# Side-chain replacements in a minibinder against a DUF3077 protein

The target is a DUF3077 domain-containing protein: MVHAMNAQFLPLSMKTETTVSVYGQLGNHSVVRLPGRRLPGLILQADTVAGFLTQLQDAQACLRSGRAQRADAELDMLIDTLQQWYALIESRLADAGEAL

The starting design is a 76-residue minibinder: NSPFDLSHLKTEGDRIYAINRTEHAINDTKRRIIHLKEDEQDPKVSDEKRAQIRKDIPILQAILAVLQELLAALEA

Here is the predicted structure of the unmutated complex.
Amino acid sequence: MVHAMNAQFLPLSMKTETTVSVYGQLGNHSVVRLPGRRLPGLILQADTVAGFLTQLQDAQACLRSGRAQRADAELDMLIDTLQQWYALIESRLADAGEAL
Amino acid sequence: NSPFDLSHLKTEGDRIYAINRTEHAINDTKRRIIHLKEDEQDPKVSDEKRAQIRKDIPILQAILAVLQELLAALEA
Repeated sequence: MVHAMNAQFLPLSMKTETTVSVYGQLGNHSVVRLPGRRLPGLILQADTVAGFLTQLQDAQACLRSGRAQRADAELDMLIDTLQQWYALIESRLADAGEAL
Repeated sequence: NSPFDLSHLKTEGDRIYAINRTEHAINDTKRRIIHLKEDEQDPKVSDEKRAQIRKDIPILQAILAVLQELLAALEA
């Protein structure tokens, strides 16, 4: 991984700063491109990631306890969330005259 | 043009924080509606409890609609 080679002269806990390209307005889910990447990524806040994980774990627990309808409803919400995140990336690329 | 008074949001950070809190409230409200709809169909739920659930669902749906409008206004 190129990242591991680039970090070989830094302390493990070292925080570094870098410049990124931001697609459109900064928001709760900013679309950015890191140096050297062809495609942008999505910045997710830690509480957003934790909430997604917890809800996925709840869906799994529901499935394992025989509550298939509730499990399916939770998964539908999570899939819809991912679809919205993907659509956000596509929209920001399109606004910039780019595509995935 | 928004029915919401957002003039108290003076920085981009204020707006992003409000967006974050609104998205959490939307998700929580959606989950509450899902849970109530399942309970409404549960034969172990009493008739009295079921009647209360039927009153609560449209209230939560109205709250959800307001929150979704707020989110759109914040992101405009």

Every structure and every verdict on binding here comes from computation, not from experiment.

Step 1. The starting design is our first reference, and its E23, on the first helix, hydrogen bonds to N28 and H29 in a target loop. Introduce E23→L and what you get is a large decline in predicted binding. The variant cannot be placed reliably on the target, probably because a leucine side chain has no way to make either hydrogen bond.

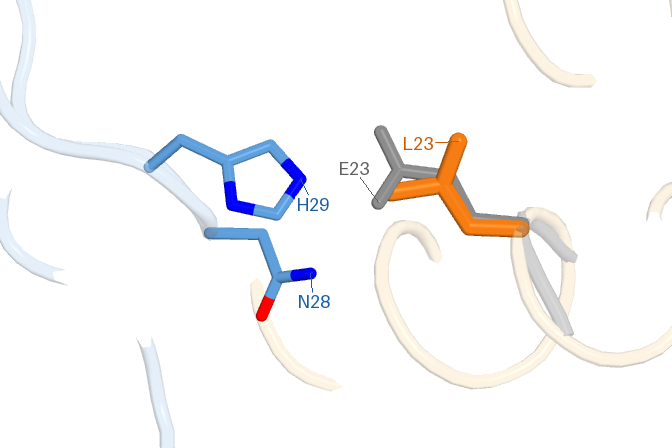
E23→L overlaid on the reference pose, with the old side chain in gray, the new one in orange and target residues N28 and H29 in blue. Each close-up shows one of several predicted models, with close polar atoms joined by dashes; only those that persist from model to model count as bonds in the text.

Step 2. This step pairs R15→V with E23→Q. Binder R15 hydrogen bonds to the backbone of target L26, on the same loop that E23 holds. Predicted affinity for the double variant goes down, and its position on the target is uncertain. The lost backbone bond, the lost negative charge or both could be responsible.

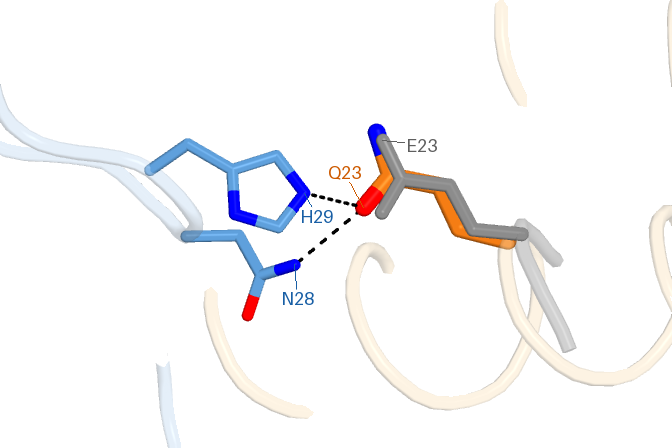
E23→Q beside target N28 and H29.

Step 3. Binder N20 rests against target N28 and hydrogen bonds to it, while binder K30 leans on target M77. Binding is computed for N20→L with K30→G, and the pair hurts it badly. No dependable complex emerges. Leucine removes a polar group, and glycine removes a side chain while tending to loosen a helix, so either could do the damage.

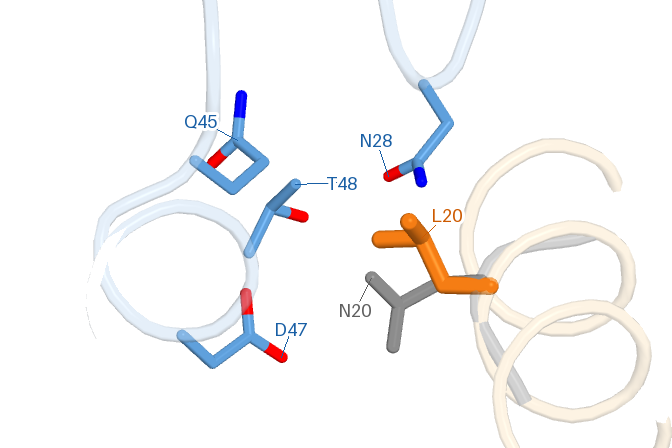
N20→L overlaid on the reference pose, with target N28, Q45, D47 and T48.

Step 4. Binder N27, midway along the first helix, makes a hydrogen bond to target Q55. Introduce N27→L and predicted binding declines. The new contacts cannot be read with confidence, but leucine may be a poor match for the polar amide of target Q55.

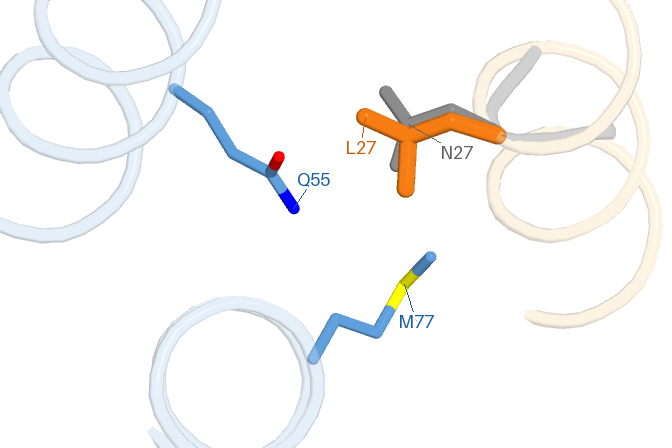
N27→L with target Q55 and M77.

Step 5. One turn along, binder R31 forms salt bridges with target D58 and E74 and lies against target Q55 and M77. Predicted affinity for the R31→Q variant goes down sharply, leaving no trustworthy bound structure. Glutamine is shorter and neutral, so the likely cost is the loss of both salt bridges.

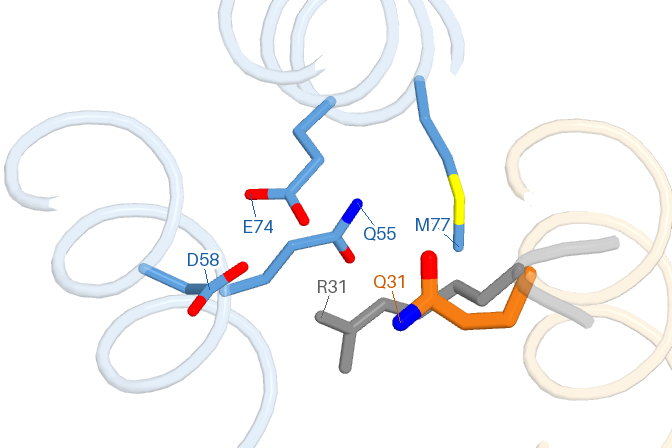
R31→Q among target Q55, D58, E74 and M77.

Step 6. Binder H24 sits against target D47 and hydrogen bonds to it. Binding is modelled for H24→K, which neither helps nor hurts appreciably, so the reference stands. The lysine finds no steady partner, and binder I16 loses touch with target L26. Perhaps a loose attraction between the positive lysine and the target's aspartate offsets those losses.

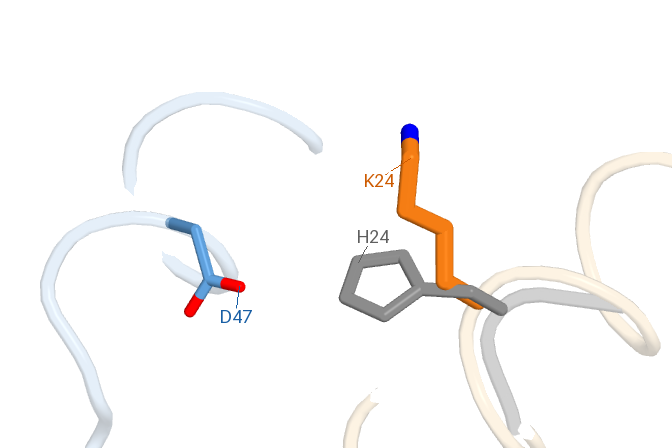
H24→K near target D47.

Step 7. We return to binder E23 and its hydrogen bonds with target N28 and H29. Introduce E23→H and the result is weaker predicted binding, with no clear docking arrangement. Histidine can form hydrogen bonds too, which suggests that polarity alone is not enough and that glutamate's charge or shape matters.

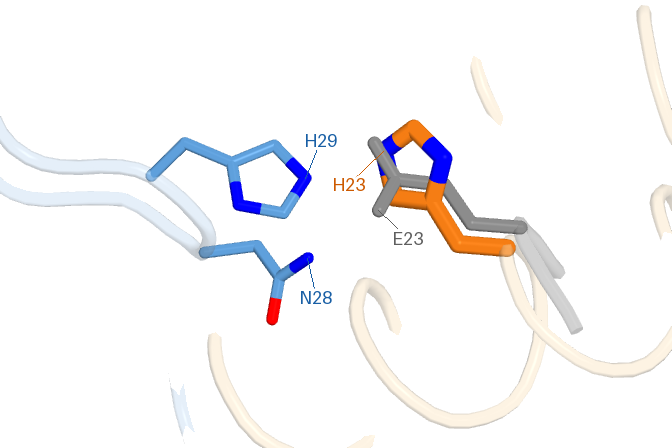
E23→H next to target N28 and H29.

Step 8. R31→K keeps a positive charge at the binder position that bridges target D58 and E74. Predicted affinity for this variant falls steeply, and the complex is too uncertain to inspect. Taken with step 5, this points to arginine itself: its long side chain ends in a broad guanidinium group that can engage two acids, which is harder for lysine's single amine.

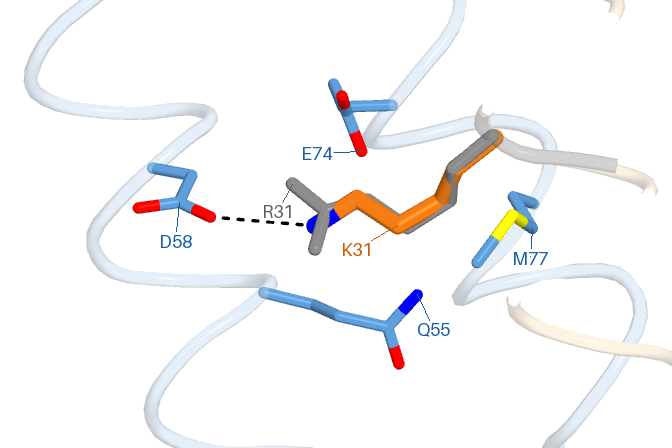
R31→K with target Q55, D58, E74 and M77.

Step 9. H24→N puts a small amide in place of the binder ring that touches and hydrogen bonds to target D47. When binding is computed, the replacement hurts it, and no reliable placement is found. Asparagine may fall short because it offers neither histidine's reach nor the positive charge of the lysine tolerated in step 6.

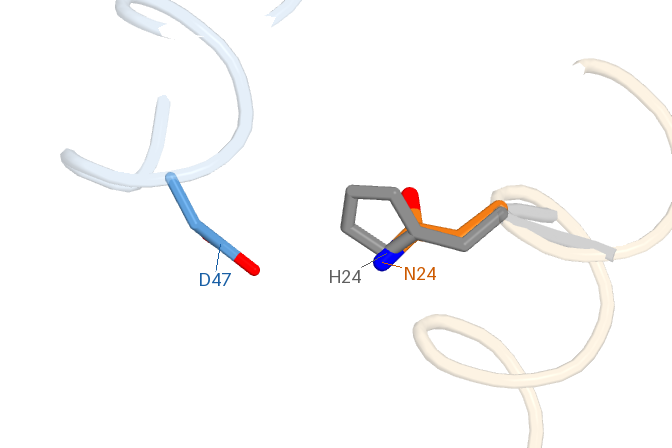
H24→N beside target D47.

Step 10. Near the end of the first helix, binder E38 lies against target R70 and forms a salt bridge with it. Introduce E38→D and what you get is an improvement in predicted binding, making this the new reference. Aspartate keeps both interactions. Elsewhere, binder H35 gains a hydrogen bond to target R70, and binder N27 meets target M77 as binder I34 leaves it. The shorter acid may hold the arginine where the histidine can also reach it.

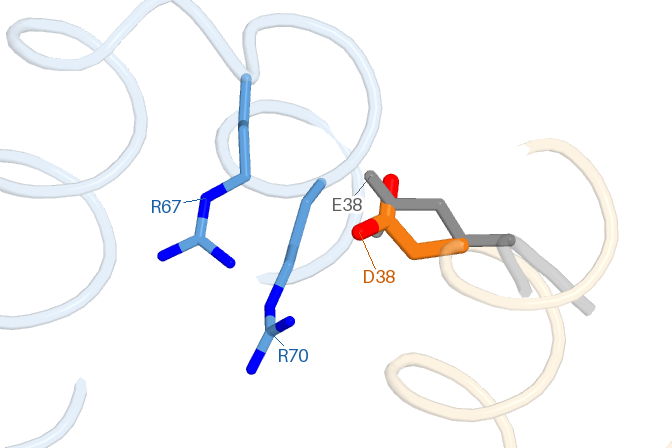
E38→D with target R67 and R70.

Step 11. Binder R32 is next in sequence to R31 but has no lasting contact with the target. Predicted affinity for the R32→M variant stays about the same, and the replacement is not kept. Methionine finds no partner either, so this position seems to lie outside the binding face.

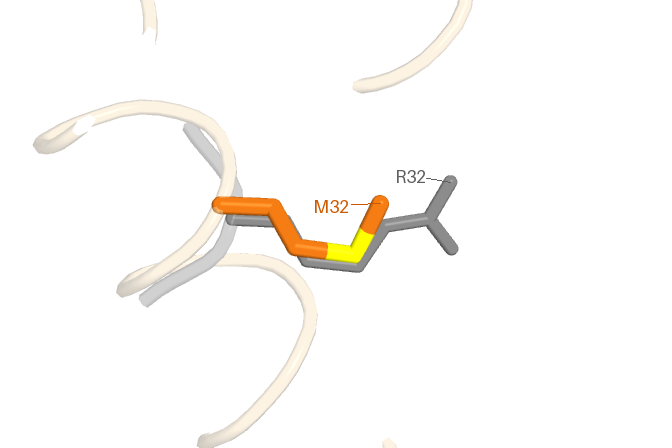
R32→M, with no target residue close enough to draw.

Step 12. Binder R21 only grazes target D47, whereas binder E23 is hydrogen bonded to target N28 and H29. Binding is modelled for R21→N together with E23→R, and it suffers heavily. There is no convincing complex to examine. Steps 1 and 7 make the charge reversal at position 23 the natural suspect, although this pair cannot separate it from R21→N.

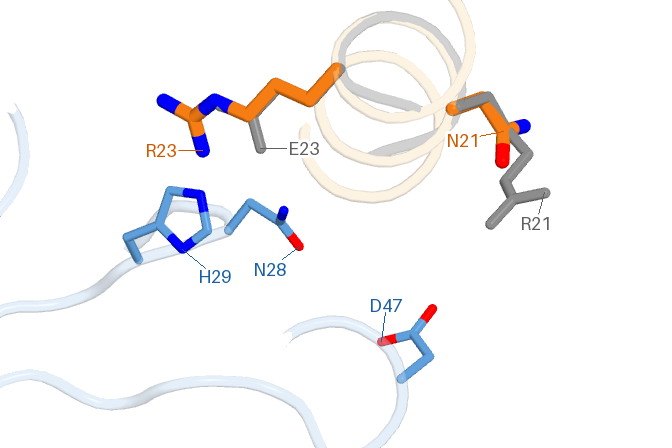
R21→N and E23→R overlaid on the reference pose, with target N28, H29 and D47.

Step 13. At the start of the first helix, binder E12 makes only glancing contact with target L26 in the current reference. Introduce E12→L and predicted binding improves, so L12 joins D38 in the reference. The new leucine nestles against target L26. Binder I34 also regains target M77, while binder H35 loses its hydrogen bond to target R70. A nonpolar side chain is plausibly a better neighbour for the target's leucine than a carboxylate that prefers water.

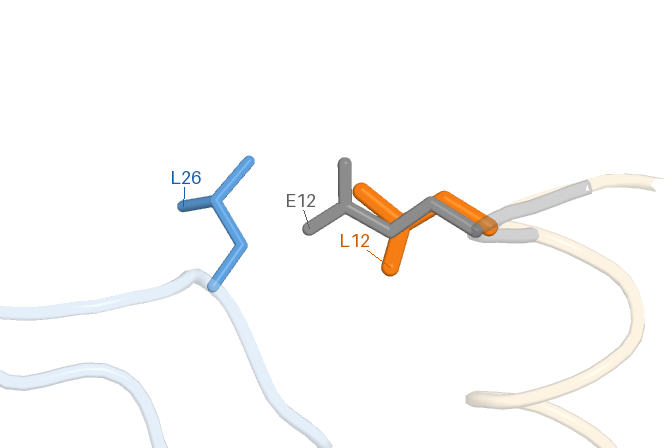
E12→L beside target L26.

Step 14. Binder I16 rests on target L26 and G27. Predicted affinity for the I16→F variant is essentially unchanged, and isoleucine stays. Phenylalanine covers the same residues, and binder I19 now touches target N28, but binder L12 comes away from target L26. The larger ring appears to redistribute the packing without a net benefit.

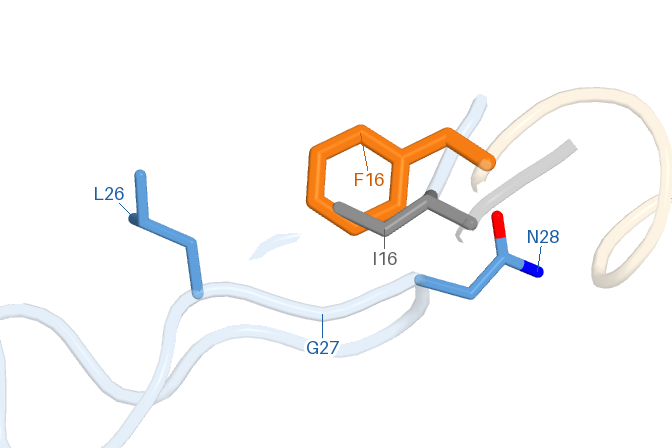
I16→F with target L26, G27 and N28.

Step 15. In the reference, binder N20 lies against target N28 and hydrogen bonds to both it and target D47, while binder D38 pairs with target R70. Binding is computed for N20→D with D38→V, and the combination weakens it. Binder D20 still touches target N28, but loses the hydrogen bonds and brings a negative charge close to target D47. Binder V38 rests on target Q69 and R70 without a salt bridge. Either replacement could be costly, and new links from binder R21 to target D47 and binder H35 to target R70 apparently do not compensate.

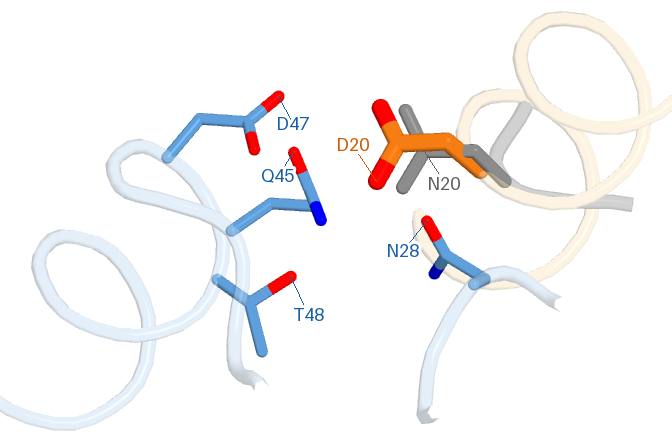
N20→D among target N28, Q45, D47 and T48.

Step 16. Binder N27 now leans on target M77, and binder I34 on target A73 and M77. Introduce N27→H with I34→P and you get a large drop in predicted binding, with no well-defined complex. Proline lacks the backbone NH that a helix relies on and could distort the binding face, though the histidine may also contribute.

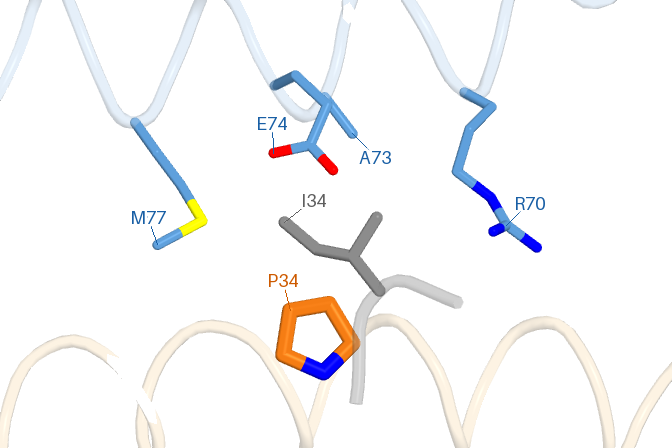
I34→P with target R70, A73, E74 and M77.

Step 17. Binder D42 sits in the loop after the first helix, without a regular partner on the target. Predicted affinity for the D42→W variant stays roughly level, so it is not carried forward. Tryptophan reaches target R67, which also gains a salt bridge from binder D39, and binder H35 hydrogen bonds to target R70. At the other end, binder L12 parts from target L26, which may cancel those gains.

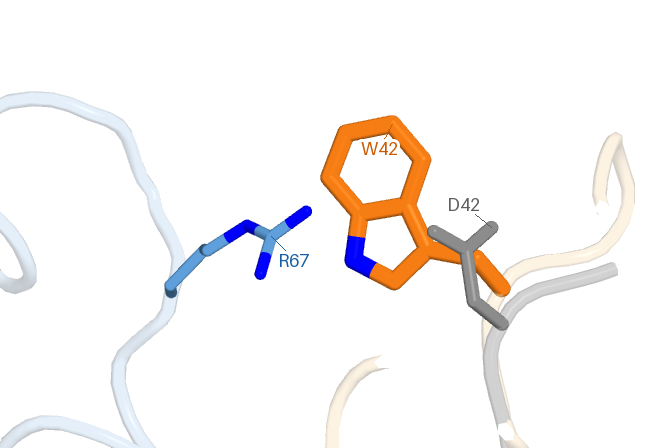
D42→W near target R67.

Step 18. Binder K55 belongs to the second helix and does not steadily touch the target. Binding is modelled for K55→E, which makes no real difference, and the reference keeps its lysine. The glutamate is also out of contact, presumably too far from the interface for the reversed charge to matter.

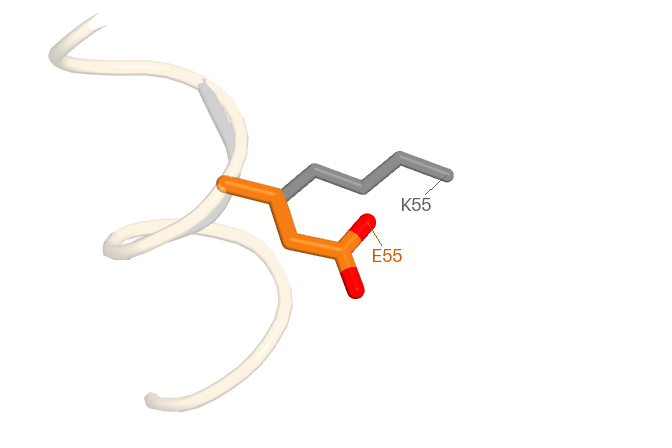
K55→E, with no target residue near enough to show.

Step 19. Binder P3 lies in the opening loop with no stable target contact, and binder I19 just brushes target N28. Introduce P3→K with I19→M and what you get is better predicted binding, so both enter the reference. Binder K3 remains unengaged, while M19 settles onto target G27. Binder I34 adds contact with target E74, and binder H35 regains its hydrogen bond to target R70. A flexible methionine fitting over the glycine is an appealing explanation, but neither replacement is tested alone.

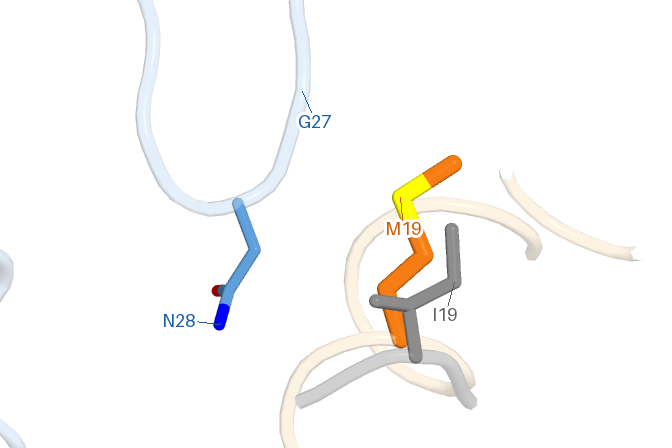
I19→M with target G27 and N28.

The best design overall carries P3→K, E12→L, I19→M and E38→D, has a confidently modelled interface and ranks far above the start in predicted binding: NSKFDLSHLKTLGDRIYAMNRTEHAINDTKRRIIHLKDDEQDPKVSDEKRAQIRKDIPILQAILAVLQELLAALEA

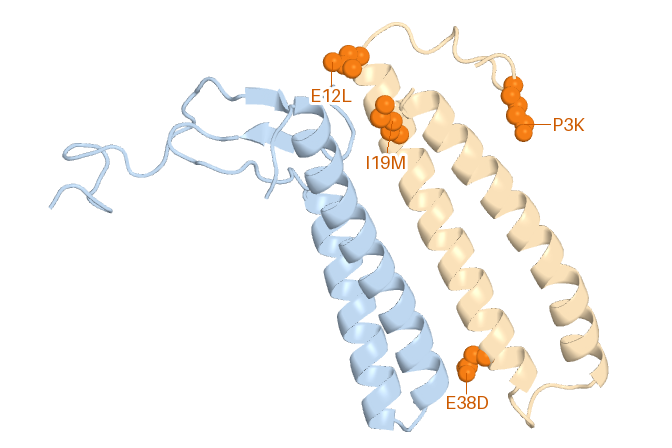
The whole final complex, with the target in pale blue, the binder in pale orange and side chains that differ from the start as orange spheres.

So what does this target want? The predictions favor a single binding helix whose chemistry changes along its length. It begins nonpolar, with binder L12, I16 and M19 covering target L26 and G27. Leucine at 12 has the most direct support, and extra bulk at 16 adds nothing.

The middle of the helix does best with specific polar side chains. The predictions favor glutamate at 23 for target N28 and H29, and arginine at 31 for target D58 and E74, where even lysine is a poor substitute. Binder N20 and H24 supply hydrogen bonds to target D47. Position 24 tolerates lysine, but asparagine there lowers predicted binding.

Farther along, binder N27, K30 and I34 gather around target M77, though leucine at 27 is disfavored despite that nonpolar neighbour. Binder H35 hydrogen bonds to target R70 and E74, and at position 38 the shorter aspartate is preferred to glutamate as the arginine's salt-bridge partner.

Above all, the predictions argue against replacing binder E23 or R31. With less certainty, because the evidence comes from paired replacements, they also discourage glycine or proline within the binding helix, an acid beside target D47 and removal of the acid at 38. Replacements at binder positions 32, 42 and 55 leave predicted binding about where it is, even when they add contacts at the rim.